Target, an EsaB/YukD family protein from Eubacteriales (possibly one domain of it): MMIVKVIFAEMNHAYDFKVDETQKVKQVATEMAEMIAEKEHLNLSKDPGMFLLCQQNRQSVFLPESTLADNQVSYGDTLFLV
Starting binder, a nanobody (VHH): QVQLQESGGGLVQPGGSLRLSCTASESRYSIANMGWYRQISGKERELVARISFGDGSTDYSDSVKGRFTITRDNTKNTVYLQMNSLKRGDTAVYYCNAEVRGRYFTFLIWGQGTQVTVSS

Co-folded model of the target and the binder:
Amino acid sequence: MMIVKVIFAEMNHAYDFKVDETQKVKQVATEMAEMIAEKEHLNLSKDPGMFLLCQQNRQSVFLPESTLADNQVSYGDTLFLV
Amino acid sequence: QVQLQESGGGLVQPGGSLRLSCTASESRYSIANMGWYRQISGKERELVARISFGDGSTDYSDSVKGRFTITRDNTKNTVYLQMNSLKRGDTAVYYCNAEVRGRYFTFLIWGQGTQVTVSS
Repeated sequence: MMIVKVIFAEMNHAYDFKVDETQKVKQVATEMAEMIAEKEHLNLSKDPGMFLLCQQNRQSVFLPESTLADNQVSYGDTLFLV
Repeated sequence: QVQLQESGGGLVQPGGSLRLSCTASESRYSIANMGWYRQISGKERELVARISFGDGSTDYSDSVKGRFTITRDNTKNTVYLQMNSLKRGDTAVYYCNAEVRGRYFTFLIWGQGTQVTVSS
């Protein structure tokens, strides 16, 4: 389990999550979008399952069937939810 | 929506006591844990105390053991931090935290912070 900061790009606002690095990106991104939307009373721009993760300093998104570990996510990393 | 309502901070003399409270608003997601972190000026935010909404187990930082007690009211999604024998080194902003259970992760929700100042 590790803490990561996730910037929800639609709001440009950061949120903290405690994640298991072995979890698949697609499942994590989908639920992050759902939980952020519930917290903020947001209507999401798209289906929660269409959201993707990437590291803040990278141009490419994580493959949905990969894990956070596969993408070398480490403690304290900042990710973008797009 | 999970929002945190904090109260109970203030100014107190060394050796004094304060009680913090924090209430989590409605949510379709369950709360796994609630507690407090603090940020002492010039330092990173650190755990103070945490209580499980499952089995009631508690976790305290070594610096507060024996002086602080965290309790919960499950019927109100409310936790209390009783802070006794306060020292000048306890001066900090105290942030309520809720760990909101997802299927694949835990969402960390933070309060806005409550100033506690221990000074004569």

Numbering is sequential along each chain, so the nanobody positions do not follow an antibody numbering scheme. Everything here is computed, not measured: a structure prediction model supplies the poses, and its interface score, not an assay, settles how each variant ranks. Whether any of these designs binds in reality is unknown.

## The site

The target offers a strand (Y15 to V19) beside helical residues running from Q27 to K39. Nonpolar side chains, among them F17, V19, V28, M32, M35 and I36, lie among charged ones: D16, K18, E31, E38 and K39.

The nanobody meets this surface mainly with CDR3. Its T106 and L108 pair backbone to backbone with target K18 and D16, as neighboring strands do. Its F105 and F107 cover the nonpolar patch between strand and helix. Around them, binder E99 forms a salt bridge with K18, R103 forms one with E31, and W110 hydrogen-bonds to D16. From CDR1, R28 and Y29 reach E38, and Y29 also touches M35.

Each variant below is compared with the reference, the best-ranked design so far. At the outset, that is the starting binder.

## Y104L

The first substitution replaces a CDR3 tyrosine with leucine. In the reference, Y104 lies against target Q23, Q27 and E31, and its backbone hydrogen-bonds to E31.

The variant ranks lower, so Y104 stays. L104 keeps the backbone hydrogen bond but touches only Q27 with its side chain, and the salt bridge between binder R103 and target E31 disappears too. Leucine probably offers too little to these polar neighbors, lacking both tyrosine's ring and its hydroxyl.

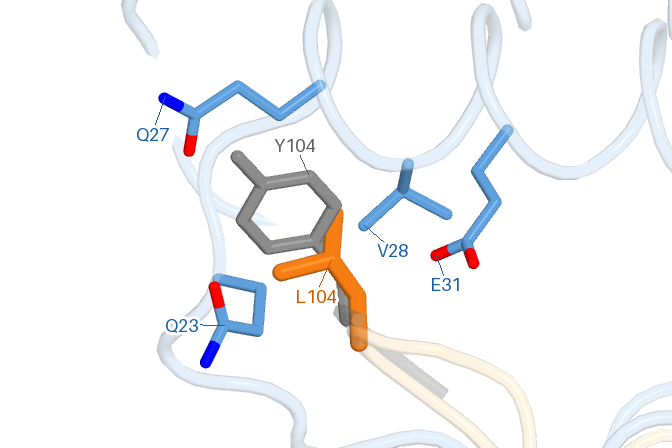
Y104L in close-up, with the old side chain in gray, the new one in orange and target residues Q23, Q27, V28 and E31 in blue. Throughout, dashed lines are the polar contacts of just the one model drawn; the text follows the consensus of the predictions, so the two can differ.

## F107W

Here one aromatic replaces another, larger one. Binder F107 sits against target Y15, F17, M35, I36 and K39.

The two designs rank about level, and the reference is unchanged. W107 touches the same five residues. Nearby, R28 gains a salt bridge with E38, while Y29 loses its packing on E38 and Y104 its contact with Q23. The likely reading is that a second large aromatic meets the same need.

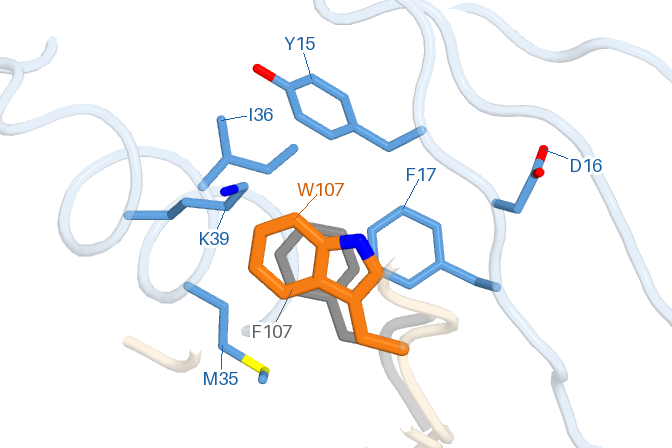
F107W in close-up, with target residues Y15, D16, F17, M35, I36 and K39.

## L108Q

Glutamine is close to leucine in size but carries a polar amide. Binder L108 touches target I3, D16 and K18, and its backbone pairs with D16.

This variant ranks much lower and is set aside. The model no longer places the interface with confidence, so there are no new contacts to compare. One plausible cause is the cost of putting a polar side chain where a nonpolar one was.

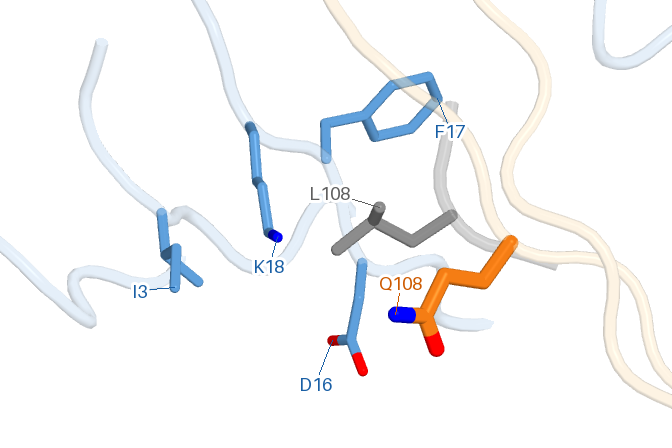
L108Q in close-up, with target residues I3, D16, F17 and K18.

## F105Y

This substitution keeps the ring and adds a hydroxyl. Binder F105 is surrounded by target F17, V19, V28, E31, M32 and M35.

A single added hydroxyl coincides with a far lower rank, and F105 remains. Again the model settles on no reliable pose. Since most of the surrounding side chains are nonpolar, the hydroxyl may be poorly accommodated there.

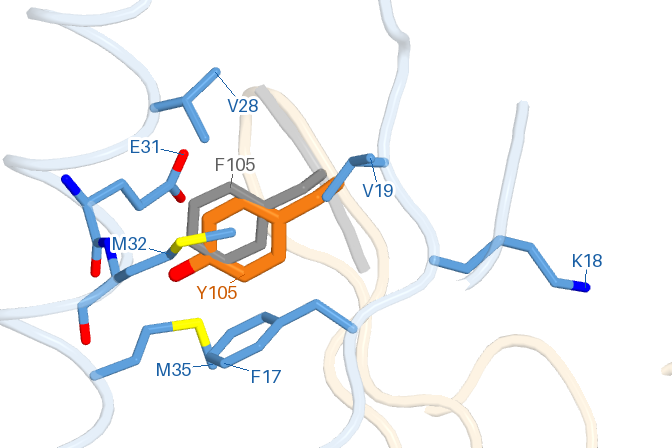
F105Y in close-up, with target residues F17, K18, V19, V28, E31, M32 and M35.

## L108P

Position 108 is tried again, now with proline, which is nonpolar like leucine but has a ring that restrains the backbone. L108 still touches I3, D16 and K18 and pairs with D16.

The variant falls far below the reference and is not kept. Its pose is too uncertain to read contacts from. As proline is nonpolar, polarity cannot be the explanation here; its rigid backbone, which also lacks an N–H, may interfere with strand-like pairing.

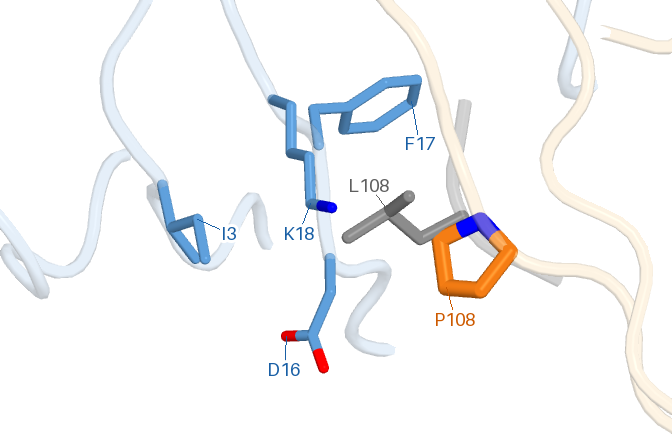
L108P in close-up, with target residues I3, D16, F17 and K18.

## T106I

Isoleucine replaces threonine, exchanging a hydroxyl for more hydrocarbon. T106 contributes a backbone-to-backbone hydrogen bond with target K18, with no side-chain contact listed.

The variant ranks higher and becomes the reference. I106 retains the backbone pairing and now also lies against K18. The added nonpolar surface probably helps by covering the hydrocarbon part of that lysine.

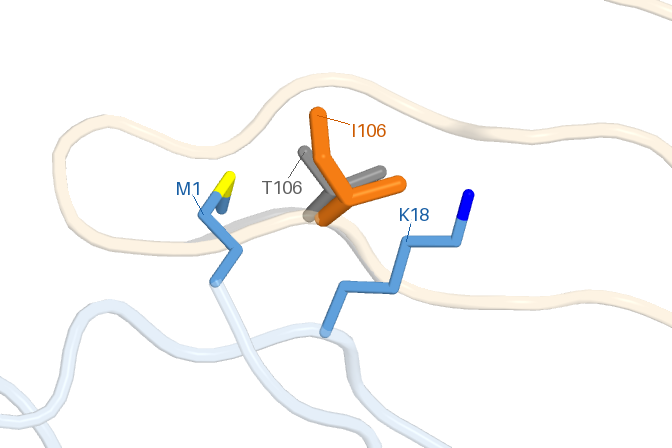
T106I in close-up, with target residues M1 and K18.

## S27A

In CDR1, alanine removes the hydroxyl of S27, a residue that makes only marginal contact with target E38.

Nothing much changes in the ranking, and S27 is retained. A27 has no lasting contact with the target, while neighboring Y29 gains a hydrogen bond to E38. With so little contact at the outset, there was probably little to lose.

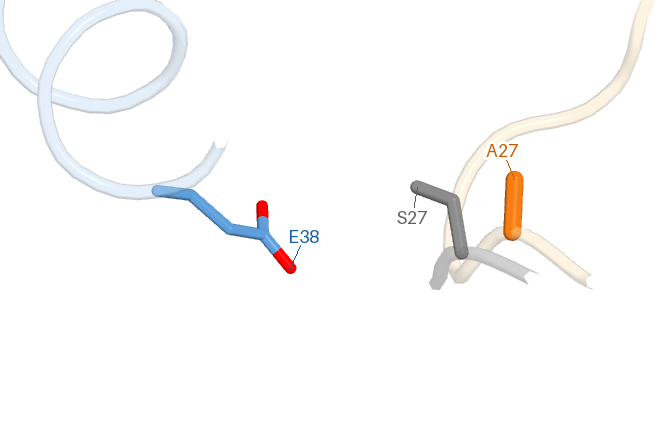
S27A in close-up, with target residue E38.

## F105V

Back in CDR3, valine replaces F105, giving up the ring for a smaller nonpolar side chain. F105 touches F17, V19, V28, E31, M32 and M35 on the target.

This variant outranks the reference and takes its place. V105 keeps all those contacts except M35, and its backbone gains a hydrogen bond to E31. Elsewhere, S27 gains a hydrogen bond to E38, while Q1 loses K39 and Y104 loses Q23. A compact nonpolar side chain may simply suit this spot better, though the surrounding shifts could also contribute.

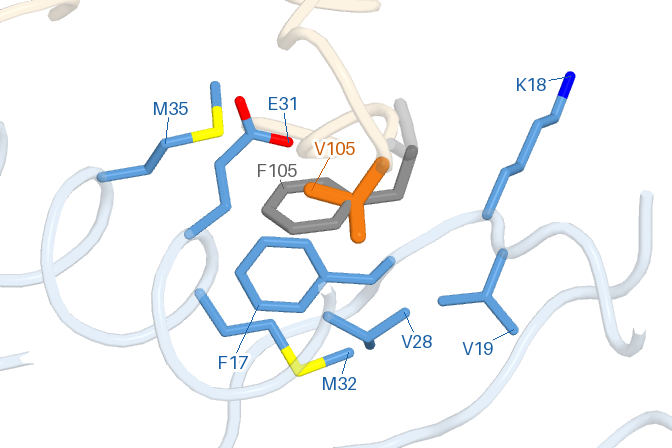
F105V in close-up, with target residues F17, K18, V19, V28, E31, M32 and M35.

## V100L

Leucine is one carbon larger than valine. Binder V100 rests against target M35.

The longer side chain brings a higher rank, and L100 is carried forward. Yet its own contact with M35 becomes weaker, not stronger. Framework residue V2 now pairs with and packs against K39, while L108 loses I3. The direct contacts do not explain the gain; an indirect effect is possible but unproven.

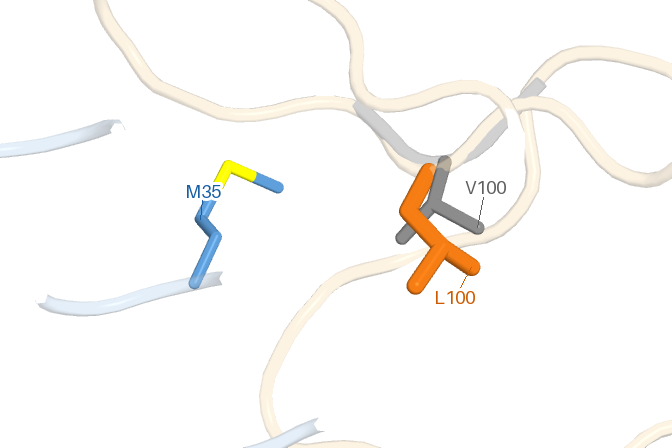
V100L in close-up, with target residue M35.

## L108I

Isoleucine has the same atoms as leucine, branched closer to the backbone. In the current reference, L108 pairs with D16 and touches D16, F17 and K18.

The variant ranks level with the reference, which stands. I108 keeps the backbone pairing and its contacts with D16 and K18, but loses F17. Retaining both the pairing and a nonpolar side chain probably accounts for the tolerance.

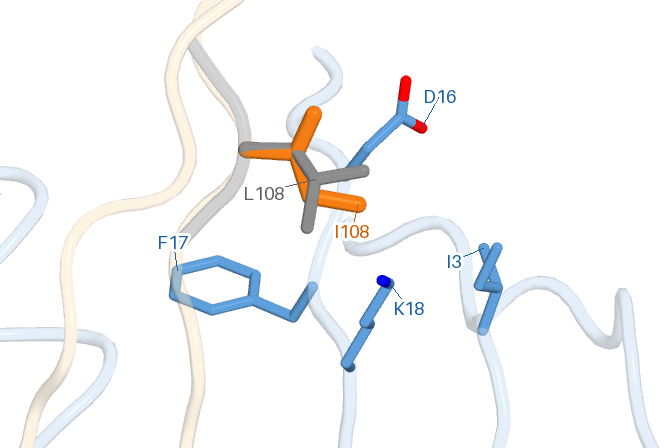
L108I in close-up, with target residues I3, D16, F17 and K18.

## F107N

Asparagine is small and polar. It replaces F107, which still touches Y15, F17, M35, I36 and K39.

The rank drops a long way, and F107 stays. The side chain of N107 hydrogen-bonds to the backbone of D16, but only F17 and M35 remain as packing partners. V2 also loses its pairing with K39, and I109 its contact there. One new hydrogen bond probably cannot replace the lost aromatic surface.

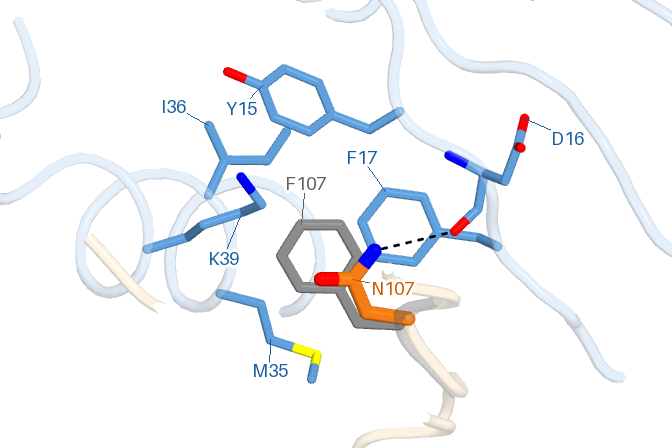
F107N in close-up, with target residues Y15, D16, F17, M35, I36 and K39.

## R28T

Threonine removes the positive charge of R28, which packs against target E38 and hydrogen-bonds to it through its backbone.

The ranking barely moves, and the reference keeps R28. T28 preserves both contacts and adds a side-chain hydrogen bond to E38, while V2 loses its backbone pairing with K39. That new polar contact may make up for the missing charge.

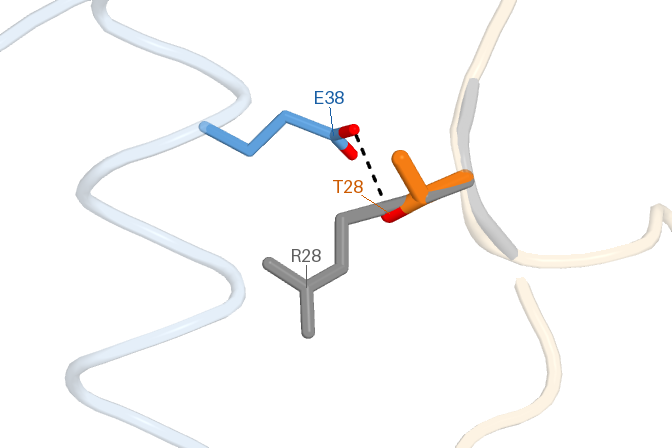
R28T in close-up, with target residue E38.

## I106P

Proline now replaces I106, which touches target M1 and pairs through its backbone with K18.

The variant ranks far lower and is dropped. Surprisingly, P106 still shows the pairing and touches both M1 and K18. Other contacts are reshuffled: Y104 exchanges a hydrogen bond to Q27 for a backbone one to Q23, V105 loses V19, and V2 loses its pairing with K39. Contacts at position 106 do not explain the drop, though proline's rigidity may strain the loop.

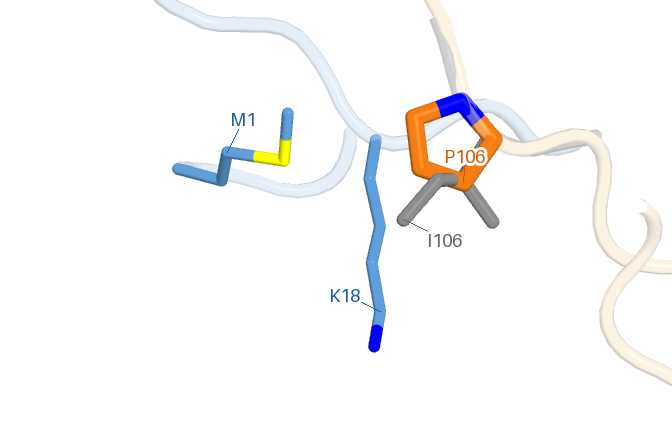
I106P in close-up, with target residues M1 and K18.

## F107E

Glutamate brings a negative charge to position 107, near target K39. F107 touches that lysine along with Y15, F17, M35 and I36.

The result is a much lower rank, and F107 remains. E107 does form a salt bridge with K39, but of the nonpolar neighbors it touches only F17. V2 loses its contacts with K39, and S27 its hydrogen bond to E38. As with asparagine, a polar interaction probably does not repay the lost nonpolar contact.

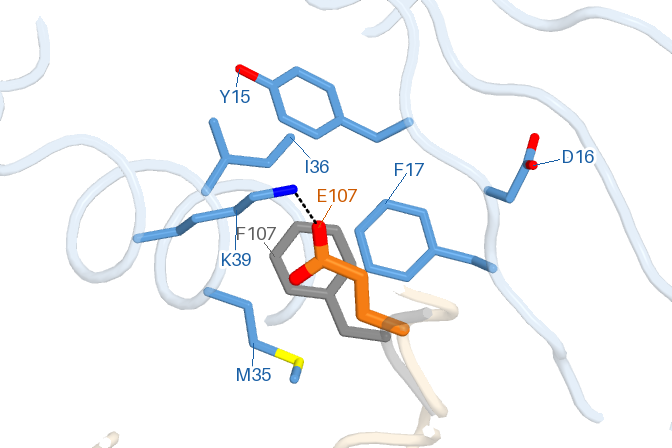
F107E in close-up, with target residues Y15, D16, F17, M35, I36 and K39.

## L108V

Valine shortens the side chain at 108 while keeping it nonpolar. L108 pairs with D16 and touches D16, F17 and K18.

The variant is on a par with the reference, so L108 stays. V108 keeps the pairing, D16 and K18, but not F17, just as isoleucine does. Contact with F17 therefore seems dispensable here.

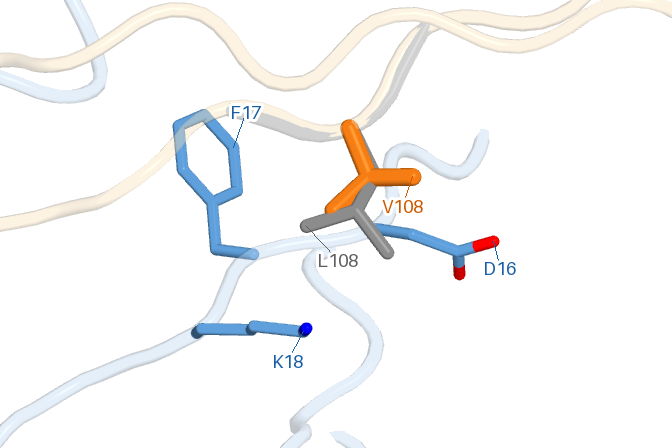
L108V in close-up, with target residues D16, F17 and K18.

## V105R

Arginine is long and positively charged. It replaces V105, which touches F17, V19, V28, E31 and M32 and hydrogen-bonds to E31 through its backbone.

The variant ranks far below the reference, and V105 is kept. No dependable pose emerges. Target E31 offers an opposite charge, but that is probably not enough to offset placing a charged side chain among so many nonpolar ones.

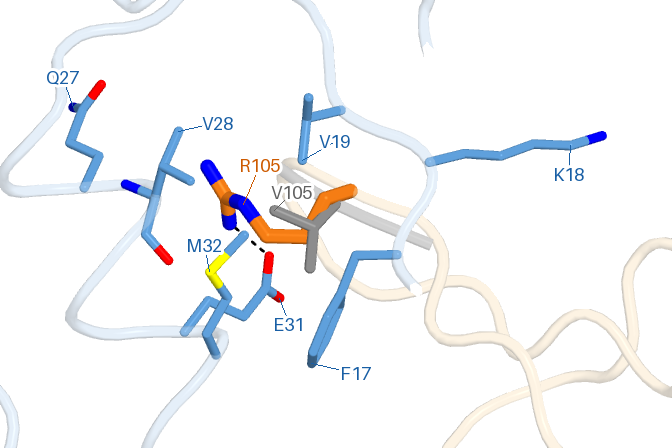
V105R in close-up, with target residues F17, K18, V19, Q27, V28, E31 and M32.

## The final design

The best-ranked design carries T106I, F105V and V100L, and ranks far higher than the starting binder.

Final binder: QVQLQESGGGLVQPGGSLRLSCTASESRYSIANMGWYRQISGKERELVARISFGDGSTDYSDSVKGRFTITRDNTKNTVYLQMNSLKRGDTAVYYCNAELRGRYVIFLIWGQGTQVTVSS

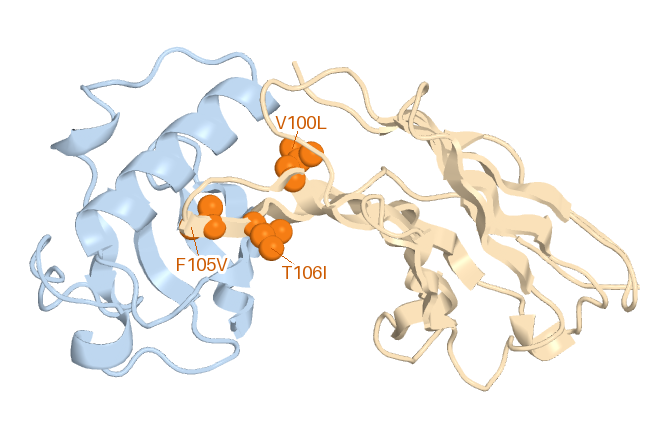
The whole final complex, with the target in pale blue, the binder in pale orange and the side chains that differ from the start as orange spheres.

## What this target wants from a binder

The predictions favor a CDR3 that pairs with the target strand at D16 and K18 while filling the nonpolar patch beside it.

Position 105 favors a compact nonpolar side chain: valine outranks phenylalanine, while tyrosine and arginine fall far behind. Position 107 favors a large aromatic, with phenylalanine and tryptophan level; asparagine and glutamate rank much lower despite gaining polar contacts.

Position 108 accepts leucine, isoleucine or valine, but neither glutamine nor proline. At 106, isoleucine outranks threonine, and proline again does badly. Tyrosine is preferred to leucine at 104, the only alternative tried. Leucine is preferred to valine at 100, for reasons the contacts leave open.

CDR1 is more forgiving near E38: S27A and R28T change little, although S27A was tested only before S27 gained its hydrogen bond there. The salt bridge from E99 to K18 and the hydrogen bond from W110 to D16 persist in the final model, but neither residue was varied, so their importance is untested.

In short, the predictions favor nonpolar side chains facing the patch and a backbone free to pair with the strand. They advise against polar or charged groups at 105 and 107, and against proline at 106 and 108.